# Mutational analysis of a minibinder against a SiaC family protein

The target was a SiaC family regulatory phosphoprotein domain-containing protein from Cytophagales.

Target sequence: MKSLFIEAGDYSPKVSFDTSSNVFEITGDSFGEDTLRFFNPIVDWLQRYLKQNNRFIEFNIQMNYLNTSSFKRFNEILAMLERYYMATKTLVKINWICNQDDDEIIDYGEDIKEFFENLPINIHIKTTA

Starting binder sequence: SEGRKLTPEEKAARRRLRKLAKLWKRALVDGDLELAARLEAEMEKFPEFGRVRGALQIAVNGYLLVQRDQAEQQ

Modelled complex:
Amino acid sequence: MKSLFIEAGDYSPKVSFDTSSNVFEITGDSFGEDTLRFFNPIVDWLQRYLKQNNRFIEFNIQMNYLNTSSFKRFNEILAMLERYYMATKTLVKINWICNQDDDEIIDYGEDIKEFFENLPINIHIKTTA
Amino acid sequence: SEGRKLTPEEKAARRRLRKLAKLWKRALVDGDLELAARLEAEMEKFPEFGRVRGALQIAVNGYLLVQRDQAEQQ
């Protein structure tokens, strides 16, 4: 299955799902008015990939800002990954990468770690410059 | 944009909400709808409940679906 790559926009993150390395990344800001439309091809691609493959995925997520619609789309992505992990037992690792000044992003990381308790989520806090 | 800082009081409130949410999820999974309703009423007192509820509902639905599928294999 072909890798998915989306360049960062003014209101949307960079996406790099590299099927050769099995490293999947989402990085940047997500607060555009078309957040649901932006994530549709990402969710669709991931649904197809997880259905067709039993490969290890290292999922690196580093968000600087998320609006309400973006949180909802991430909840959907995390639920798909949790089901995939529960079916495969070991094929997912999630790194939730936060800046130490982003208390809201850190707090969401703690929420998803608690709510998706079967998903191996590691919270990484970076110091600012 | 710069990150948002939370006061110690805000952090404590969000931790308390997270603990209530865990109990709420457990009650739903166990089918204890009366306890779940009481816990939801407590969580509604927190400003962040709307965001938390969405994530919790998706997580609970996923777990219940897996549980149903495993029961059908018996």

All structures and binding outcomes described here were computed rather than measured.

## Design 1: Y63M

The mutation Y63M, made in the starting binder, raised computed binding sharply. In binder helix 3, Tyr63 had rested against target Met86, whereas Met63 only grazed target Glu82 and Asn118. Elsewhere, binder Ala55 gained contact with target Phe71 and Lys72, while binder Ala21 and Val52 drew away from target Phe115.

The light contacts of Met63 did not explain so large a gain, although a flexible side chain may have let the helix settle better than a rigid ring did. This design became the template, the best sequence so far and the basis for further mutations.

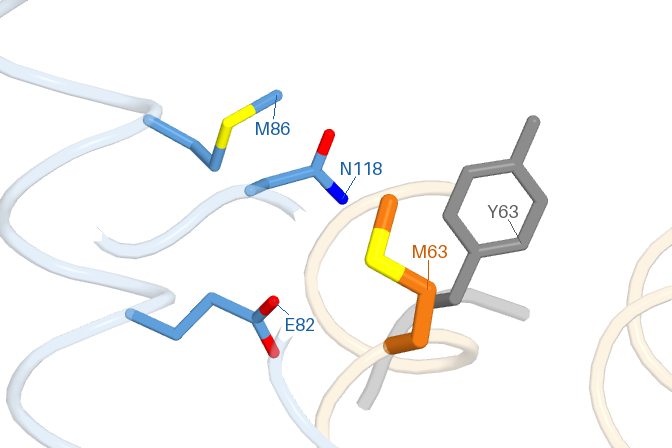
Y63M is shown with the old side chain in gray, the new one in orange, and target Glu82, Met86 and Asn118 in blue. Throughout, dashed lines are the polar contacts of just the one model drawn; a bond that most other predictions lack is treated as absent in the text.

## Design 2: A55R

A55R was predicted to impair binding severely. In the template, Ala55 of binder helix 3 lay against target Phe71, Lys72 and Asn75. With arginine there, the binder could not be placed reliably on the target. A site that suited a methyl group probably had no room for a long, charged side chain. The template was kept.

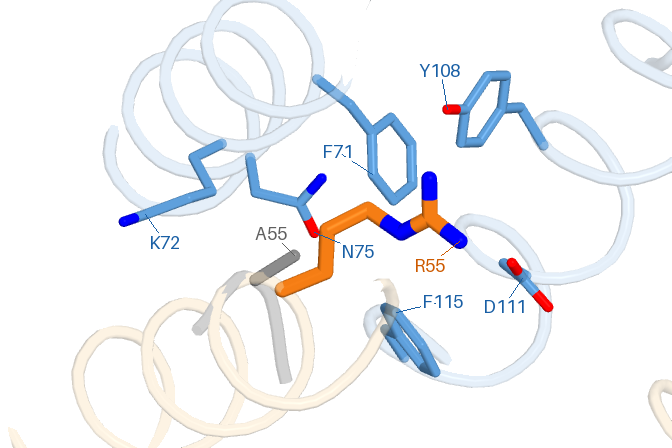
A55R is overlaid on the template's pose, with target Phe71, Lys72, Asn75, Tyr108, Asp111 and Phe115.

## Design 3: E2S + R26D

With E2S + R26D, computed binding stayed about level. Neither glutamate nor serine at position 2, in the binder's N-terminal loop, held a lasting contact with the target. In binder helix 1, Arg26 had formed a salt bridge with target Glu117, and Asp26 instead placed a negative charge beside it. Binder Lys22 gained a salt bridge to the same glutamate, which may have offset the repulsion. Neither mutation was adopted from this design.

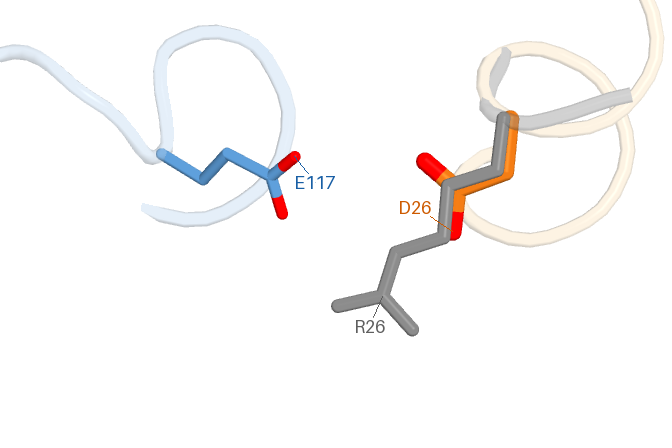
R26D is shown beside target Glu117.

## Design 4: G54Y + D69K

The pair G54Y + D69K greatly underperformed the template in silico. Both positions lay in binder helix 3. Gly54 had only brushed target Lys72, and the much larger Tyr54 made similarly faint contact with target Asn75 and Glu76. Binder Asp69 had formed a salt bridge with target Arg83, but Lys69 found no stable partner.

Binder Ala55 and Ile58 also lost contact with target Lys72. The added ring may have displaced the helix, or the charge reversal may have loosened its far end, but the effects could not be separated. Both mutations were dropped.

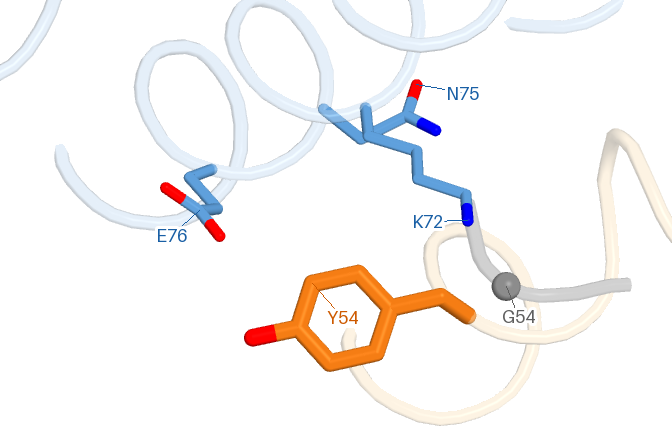
G54Y is shown with target Lys72, Asn75 and Glu76.

## Design 5: A55E + L56F

A55E + L56F was computed to be highly unfavorable. These neighbors in binder helix 3 had touched different parts of the target: Ala55 met Phe71, Lys72 and Asn75, and Leu56 met Phe115. The variant gave no dependable model of the complex. Both mutations added bulk and one added a charge, so crowding or burial of a carboxylate was plausible, though neither mutation could be blamed individually. The template remained unchanged.

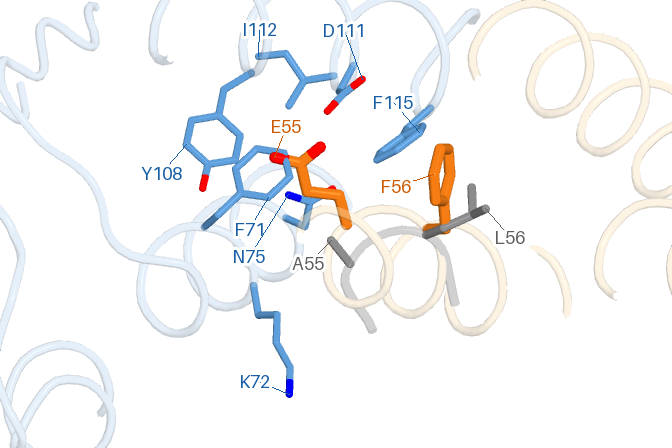
A55E + L56F is overlaid on the template's pose, among target residues including Phe71, Lys72, Asn75 and Phe115.

## Design 6: A21V + R51V

Computed binding went down steeply with A21V + R51V. In the template, Ala21 of binder helix 1 had lightly touched target Phe115, and Arg51 of binder helix 3 had skimmed target Thr68 and Tyr108. No reliable bound arrangement emerged, and such slight contacts did not account for the loss. Valine branches close to the backbone and favors helices less than either original residue, which may have contributed. The pair was discarded.

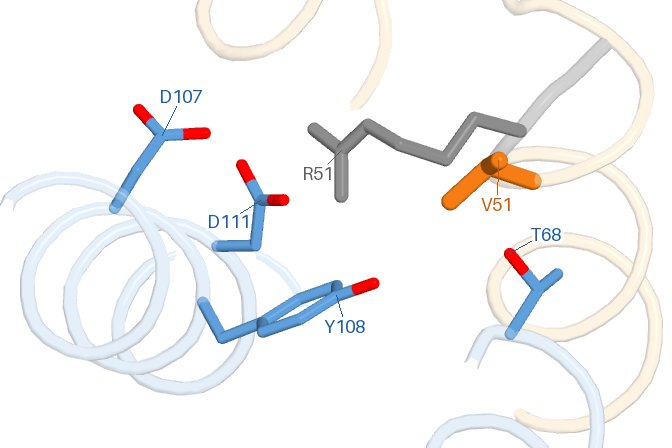
R51V is overlaid on the template's pose, near target Thr68, Asp107, Tyr108 and Asp111.

## Design 7: R4L + I58F

Combining R4L + I58F was predicted to impair binding greatly. Arg4, in the binder's N-terminal loop, had made a backbone-to-backbone hydrogen bond with target Asp103. Ile58, in binder helix 3, had nestled against target Lys72, Asn75 and Glu76.

The variant's position on the target was too uncertain to interpret. Leucine could in principle have kept the backbone bond, but it removed a positive charge near an acidic surface, and phenylalanine may have been too large for the isoleucine site. Either could have been responsible, and neither was kept.

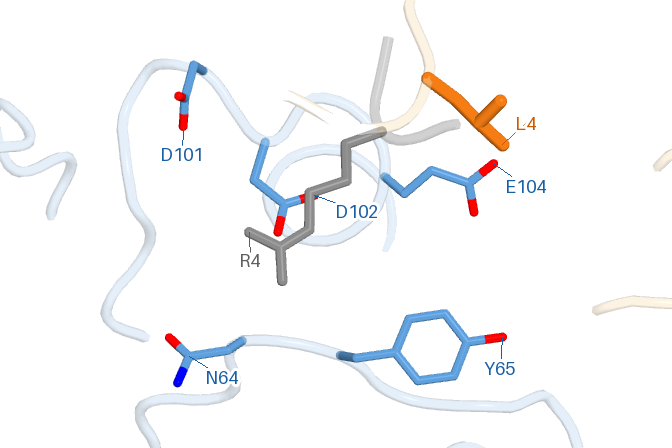
R4L is overlaid on the template's pose, with target Asn64, Tyr65, Asp101, Asp102 and Glu104.

## Design 8: E2S

On its own, E2S left computed binding essentially unchanged. Glu2 in the binder loop had lacked a steady partner, while Ser2 formed a hydrogen bond to the backbone of target Leu66. A hydrogen bond from a mobile chain end often does little more than replace one to water, which could explain the neutral result. The template still carried only Y63M.

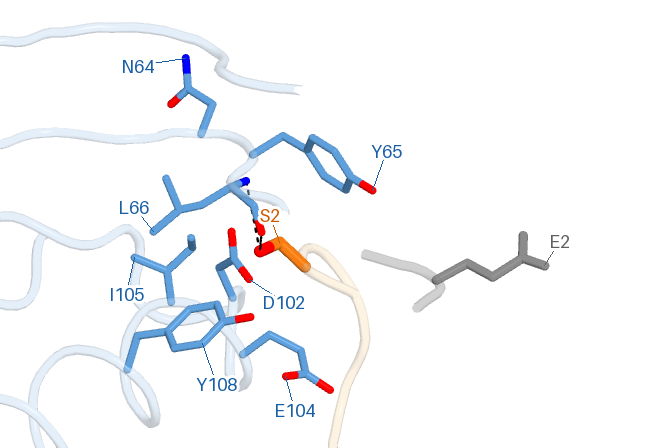
E2S is shown with the old binder overlaid on the new pose, near target residues including Tyr65, Leu66 and Glu104.

## Design 9: E2S + L56A

E2S + L56A outperformed the template in silico. Binder Ser2 now lay against target Tyr65, and Ala56 in binder helix 3 kept the contact with target Phe115 that leucine had made. In binder helix 1, Arg18 and Ala21 both closed onto that ring, and Arg18 gained a hydrogen bond to the backbone of target Asp107. Binder Ala55, meanwhile, left target Phe71 and Lys72.

Because E2S alone had been neutral, the comparison pointed to L56A, at least in the presence of Ser2. The smaller side chain probably let both binder helices gather more closely around target Phe115. This design became the template, carrying E2S + L56A + Y63M.

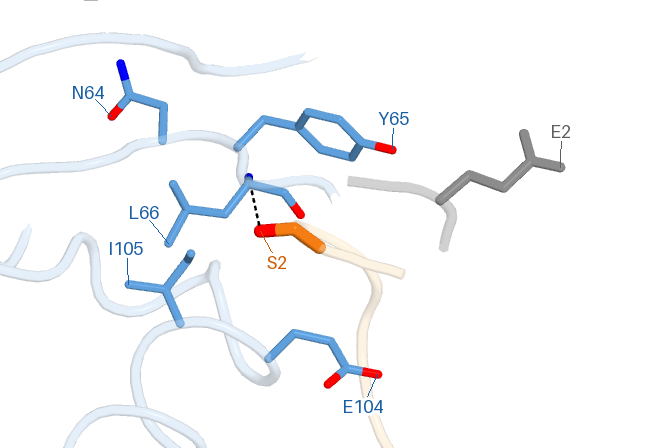
E2S is shown with the old binder overlaid on the new pose, beside target Asn64, Tyr65, Leu66, Glu104 and Ile105.

## Design 10: S2E + K5E

The mutations S2E + K5E were computed to be strongly unfavorable. Restoring Glu2 removed the binder loop's contact with target Tyr65. In the same loop, Lys5 had formed a salt bridge with target Asp101, and Glu5 set a like charge next to it.

The earlier indifference of position 2 made the reversal at position 5 the likelier cause, although K5E was not tested alone. Both mutations made the loop more negative beside an acidic stretch of the target, and neither was carried forward.

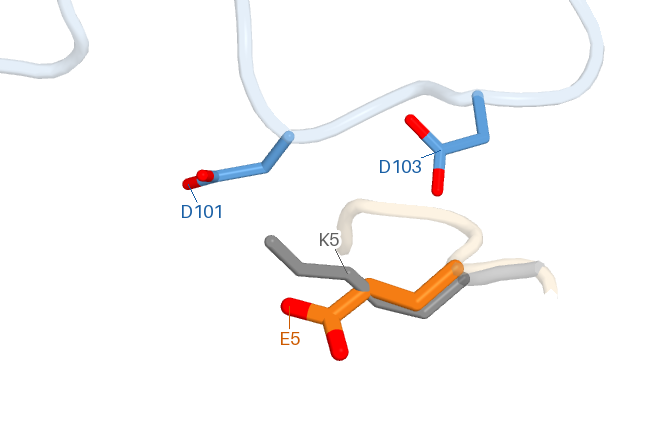
K5E is shown with target Asp101 and Asp103.

## Design 11: R18H

R18H sent computed binding far down. Arg18 of binder helix 1 had formed salt bridges with target Asp107 and Asp111, hydrogen-bonded to the Asp107 backbone, and stretched along target Glu110, Glu114 and Phe115. His18 still hydrogen-bonded to both aspartates and touched Asp111, but lost the salt bridges and the wider contacts. Being shorter and mostly uncharged at neutral pH, histidine apparently supplied neither the reach nor the charge that this acidic helix favored. Arg18 was retained.

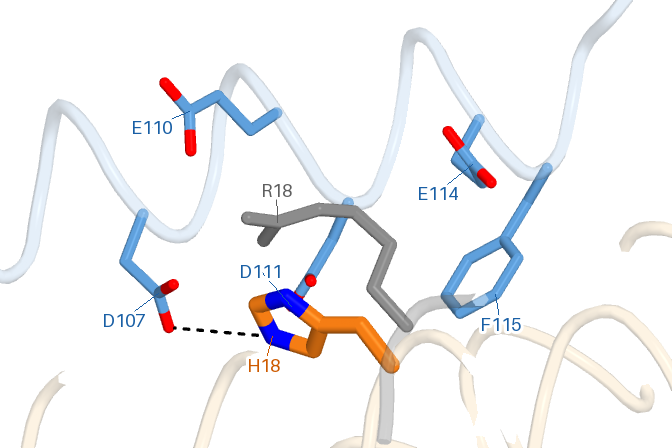
R18H is shown with target Asp107, Glu110, Asp111, Glu114 and Phe115.

## Design 12: A55H

The A55H design underperformed in silico by a wide margin. In this template, Ala55 of binder helix 3 sat against target Phe115. With histidine, the binder shifted on the target, His55 made only glancing contact with target Phe71 and Asn75, and binder Ile58 lost its contact with target Glu76. Together with A55R, this suggested that the space at position 55 was too tight for a large side chain. Alanine stayed in place.

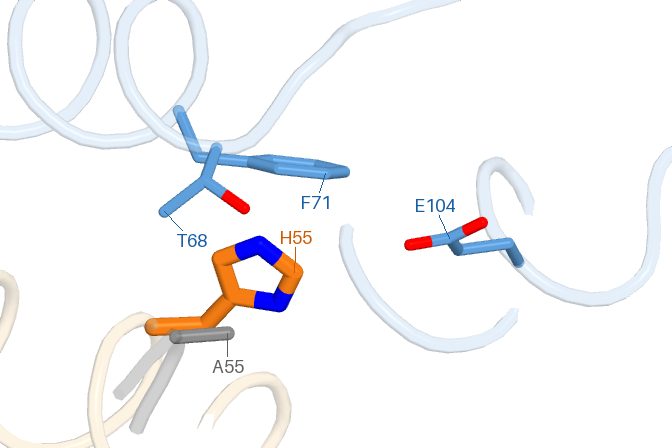
A55H is shown with the old binder overlaid on the new pose, near target Thr68, Phe71 and Glu104.

## Design 13: K22R + A56S

K22R + A56S was predicted to impair binding markedly. Lys22 in binder helix 1 had formed a salt bridge with target Glu114, and Ala56 in binder helix 3 had touched target Phe115. No trustworthy complex was obtained, despite the conservative appearance of both mutations. Serine may have put a hydroxyl in a nonpolar site, or arginine may have fitted poorly despite keeping the charge. The pair did not distinguish these possibilities and was set aside.

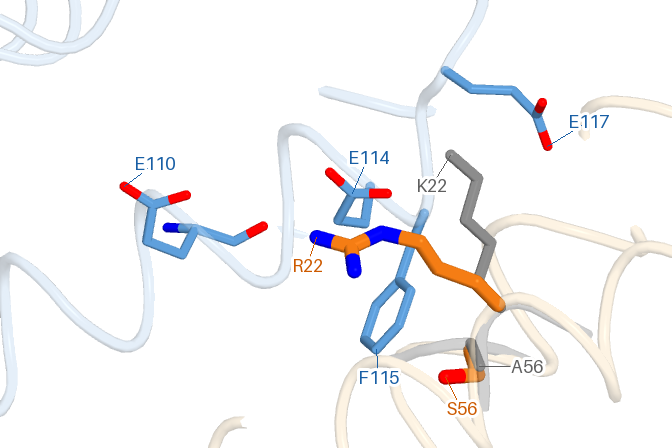
K22R + A56S is overlaid on the template's pose, with target Glu110, Glu114, Phe115 and Glu117.

## Design 14: K5E + A21V

For K5E + A21V, computed binding fell heavily. Lys5 in the binder loop had paired with target Asp101, and Ala21 in binder helix 1 had rested on target Phe115. The variant could not be positioned with any certainty. Each mutation had already appeared in a different, strongly unfavorable pair, consistent with repulsion at position 5 and crowding at position 21, but neither had been isolated. The template was again retained.

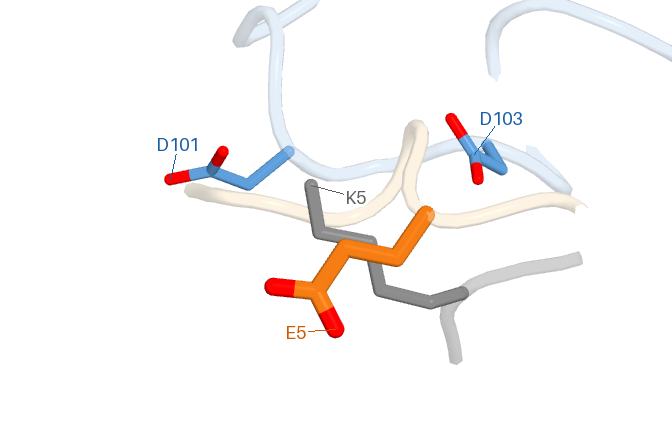
K5E is overlaid on the template's pose, beside target Asp101 and Asp103.

## Design 15: A56V

A56V performed about as well as the template in silico. Val56 in binder helix 3 touched target Phe115, as alanine had, and the salt bridge between binder Arg26 and target Glu117 was lost without evident cost. Position 56 thus seemed to accept either of these compact nonpolar residues. With no clear advantage for valine, Ala56 was kept.

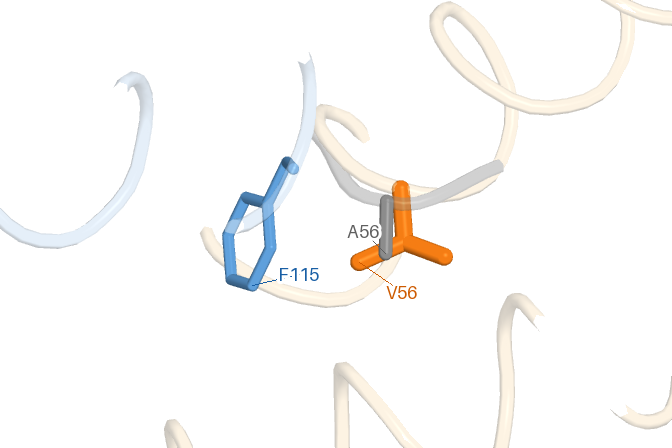
A56V is shown with target Phe115.

## Design 16: A59G

A59G was computed to be very unfavorable. Ala59 in binder helix 3 had fitted against target Phe115 and Phe116, which Gly59 scarcely reached. Binder Ile58 gained contact with target Phe116 but left Glu76, and binder Arg18 lost target Phe115. Removing the methyl group probably left a gap beside the aromatic rings, and glycine may also have destabilized the helix. The mutation was not adopted.

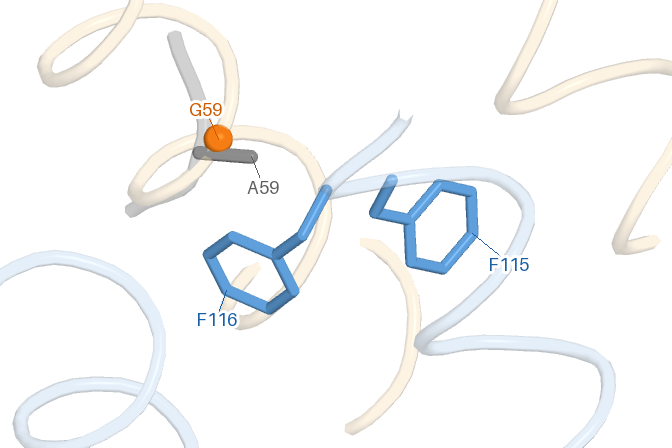
A59G is shown with target Phe115 and Phe116.

## The final design and the target's preferences

The best overall was design 9, which carried E2S + L56A + Y63M. It far outperformed the starting binder in silico, and its interface was predicted with confidence.

Final binder sequence: SSGRKLTPEEKAARRRLRKLAKLWKRALVDGDLELAARLEAEMEKFPEFGRVRGAAQIAVNGMLLVQRDQAEQQ

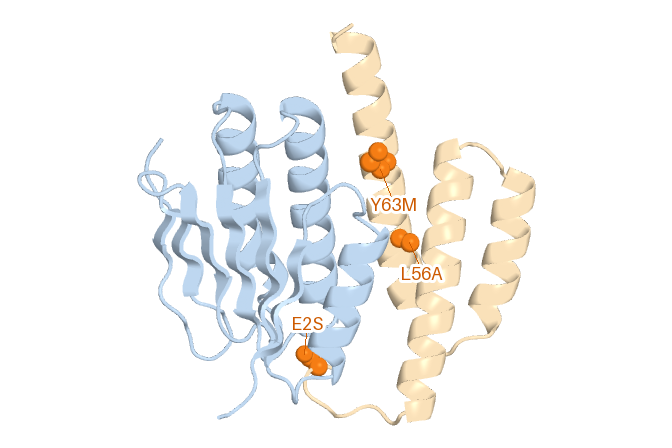
The final complex is shown with the target in pale blue, the binder in pale orange, and the side chains that differ from the start as orange spheres.

The predictions favored small nonpolar side chains around target Phe115 and Phe116, where binder Ala21, Val52, Ala55, Ala56 and Ala59 gathered. Alanine was preferred to larger residues at position 55 and to glycine at position 59, while position 56 accepted alanine or valine. Farther along helix 3, methionine was strongly preferred to tyrosine at position 63.

Around this center, the predictions favored positive charge facing the target's acidic surface. The clearest case was binder Arg18, which reached target Asp107 and Asp111. Evidence for binder Lys5 opposite target Asp101 came only from paired mutations, as did that for the oppositely oriented salt bridge between binder Asp69 and target Arg83. The salt bridge from binder Arg26 appeared dispensable.

The predictions argued against bulk at binder position 55, glycine at position 59 and histidine in place of Arg18. Less directly, they also argued against valine at position 21 and added negative charge in the binder's N-terminal loop.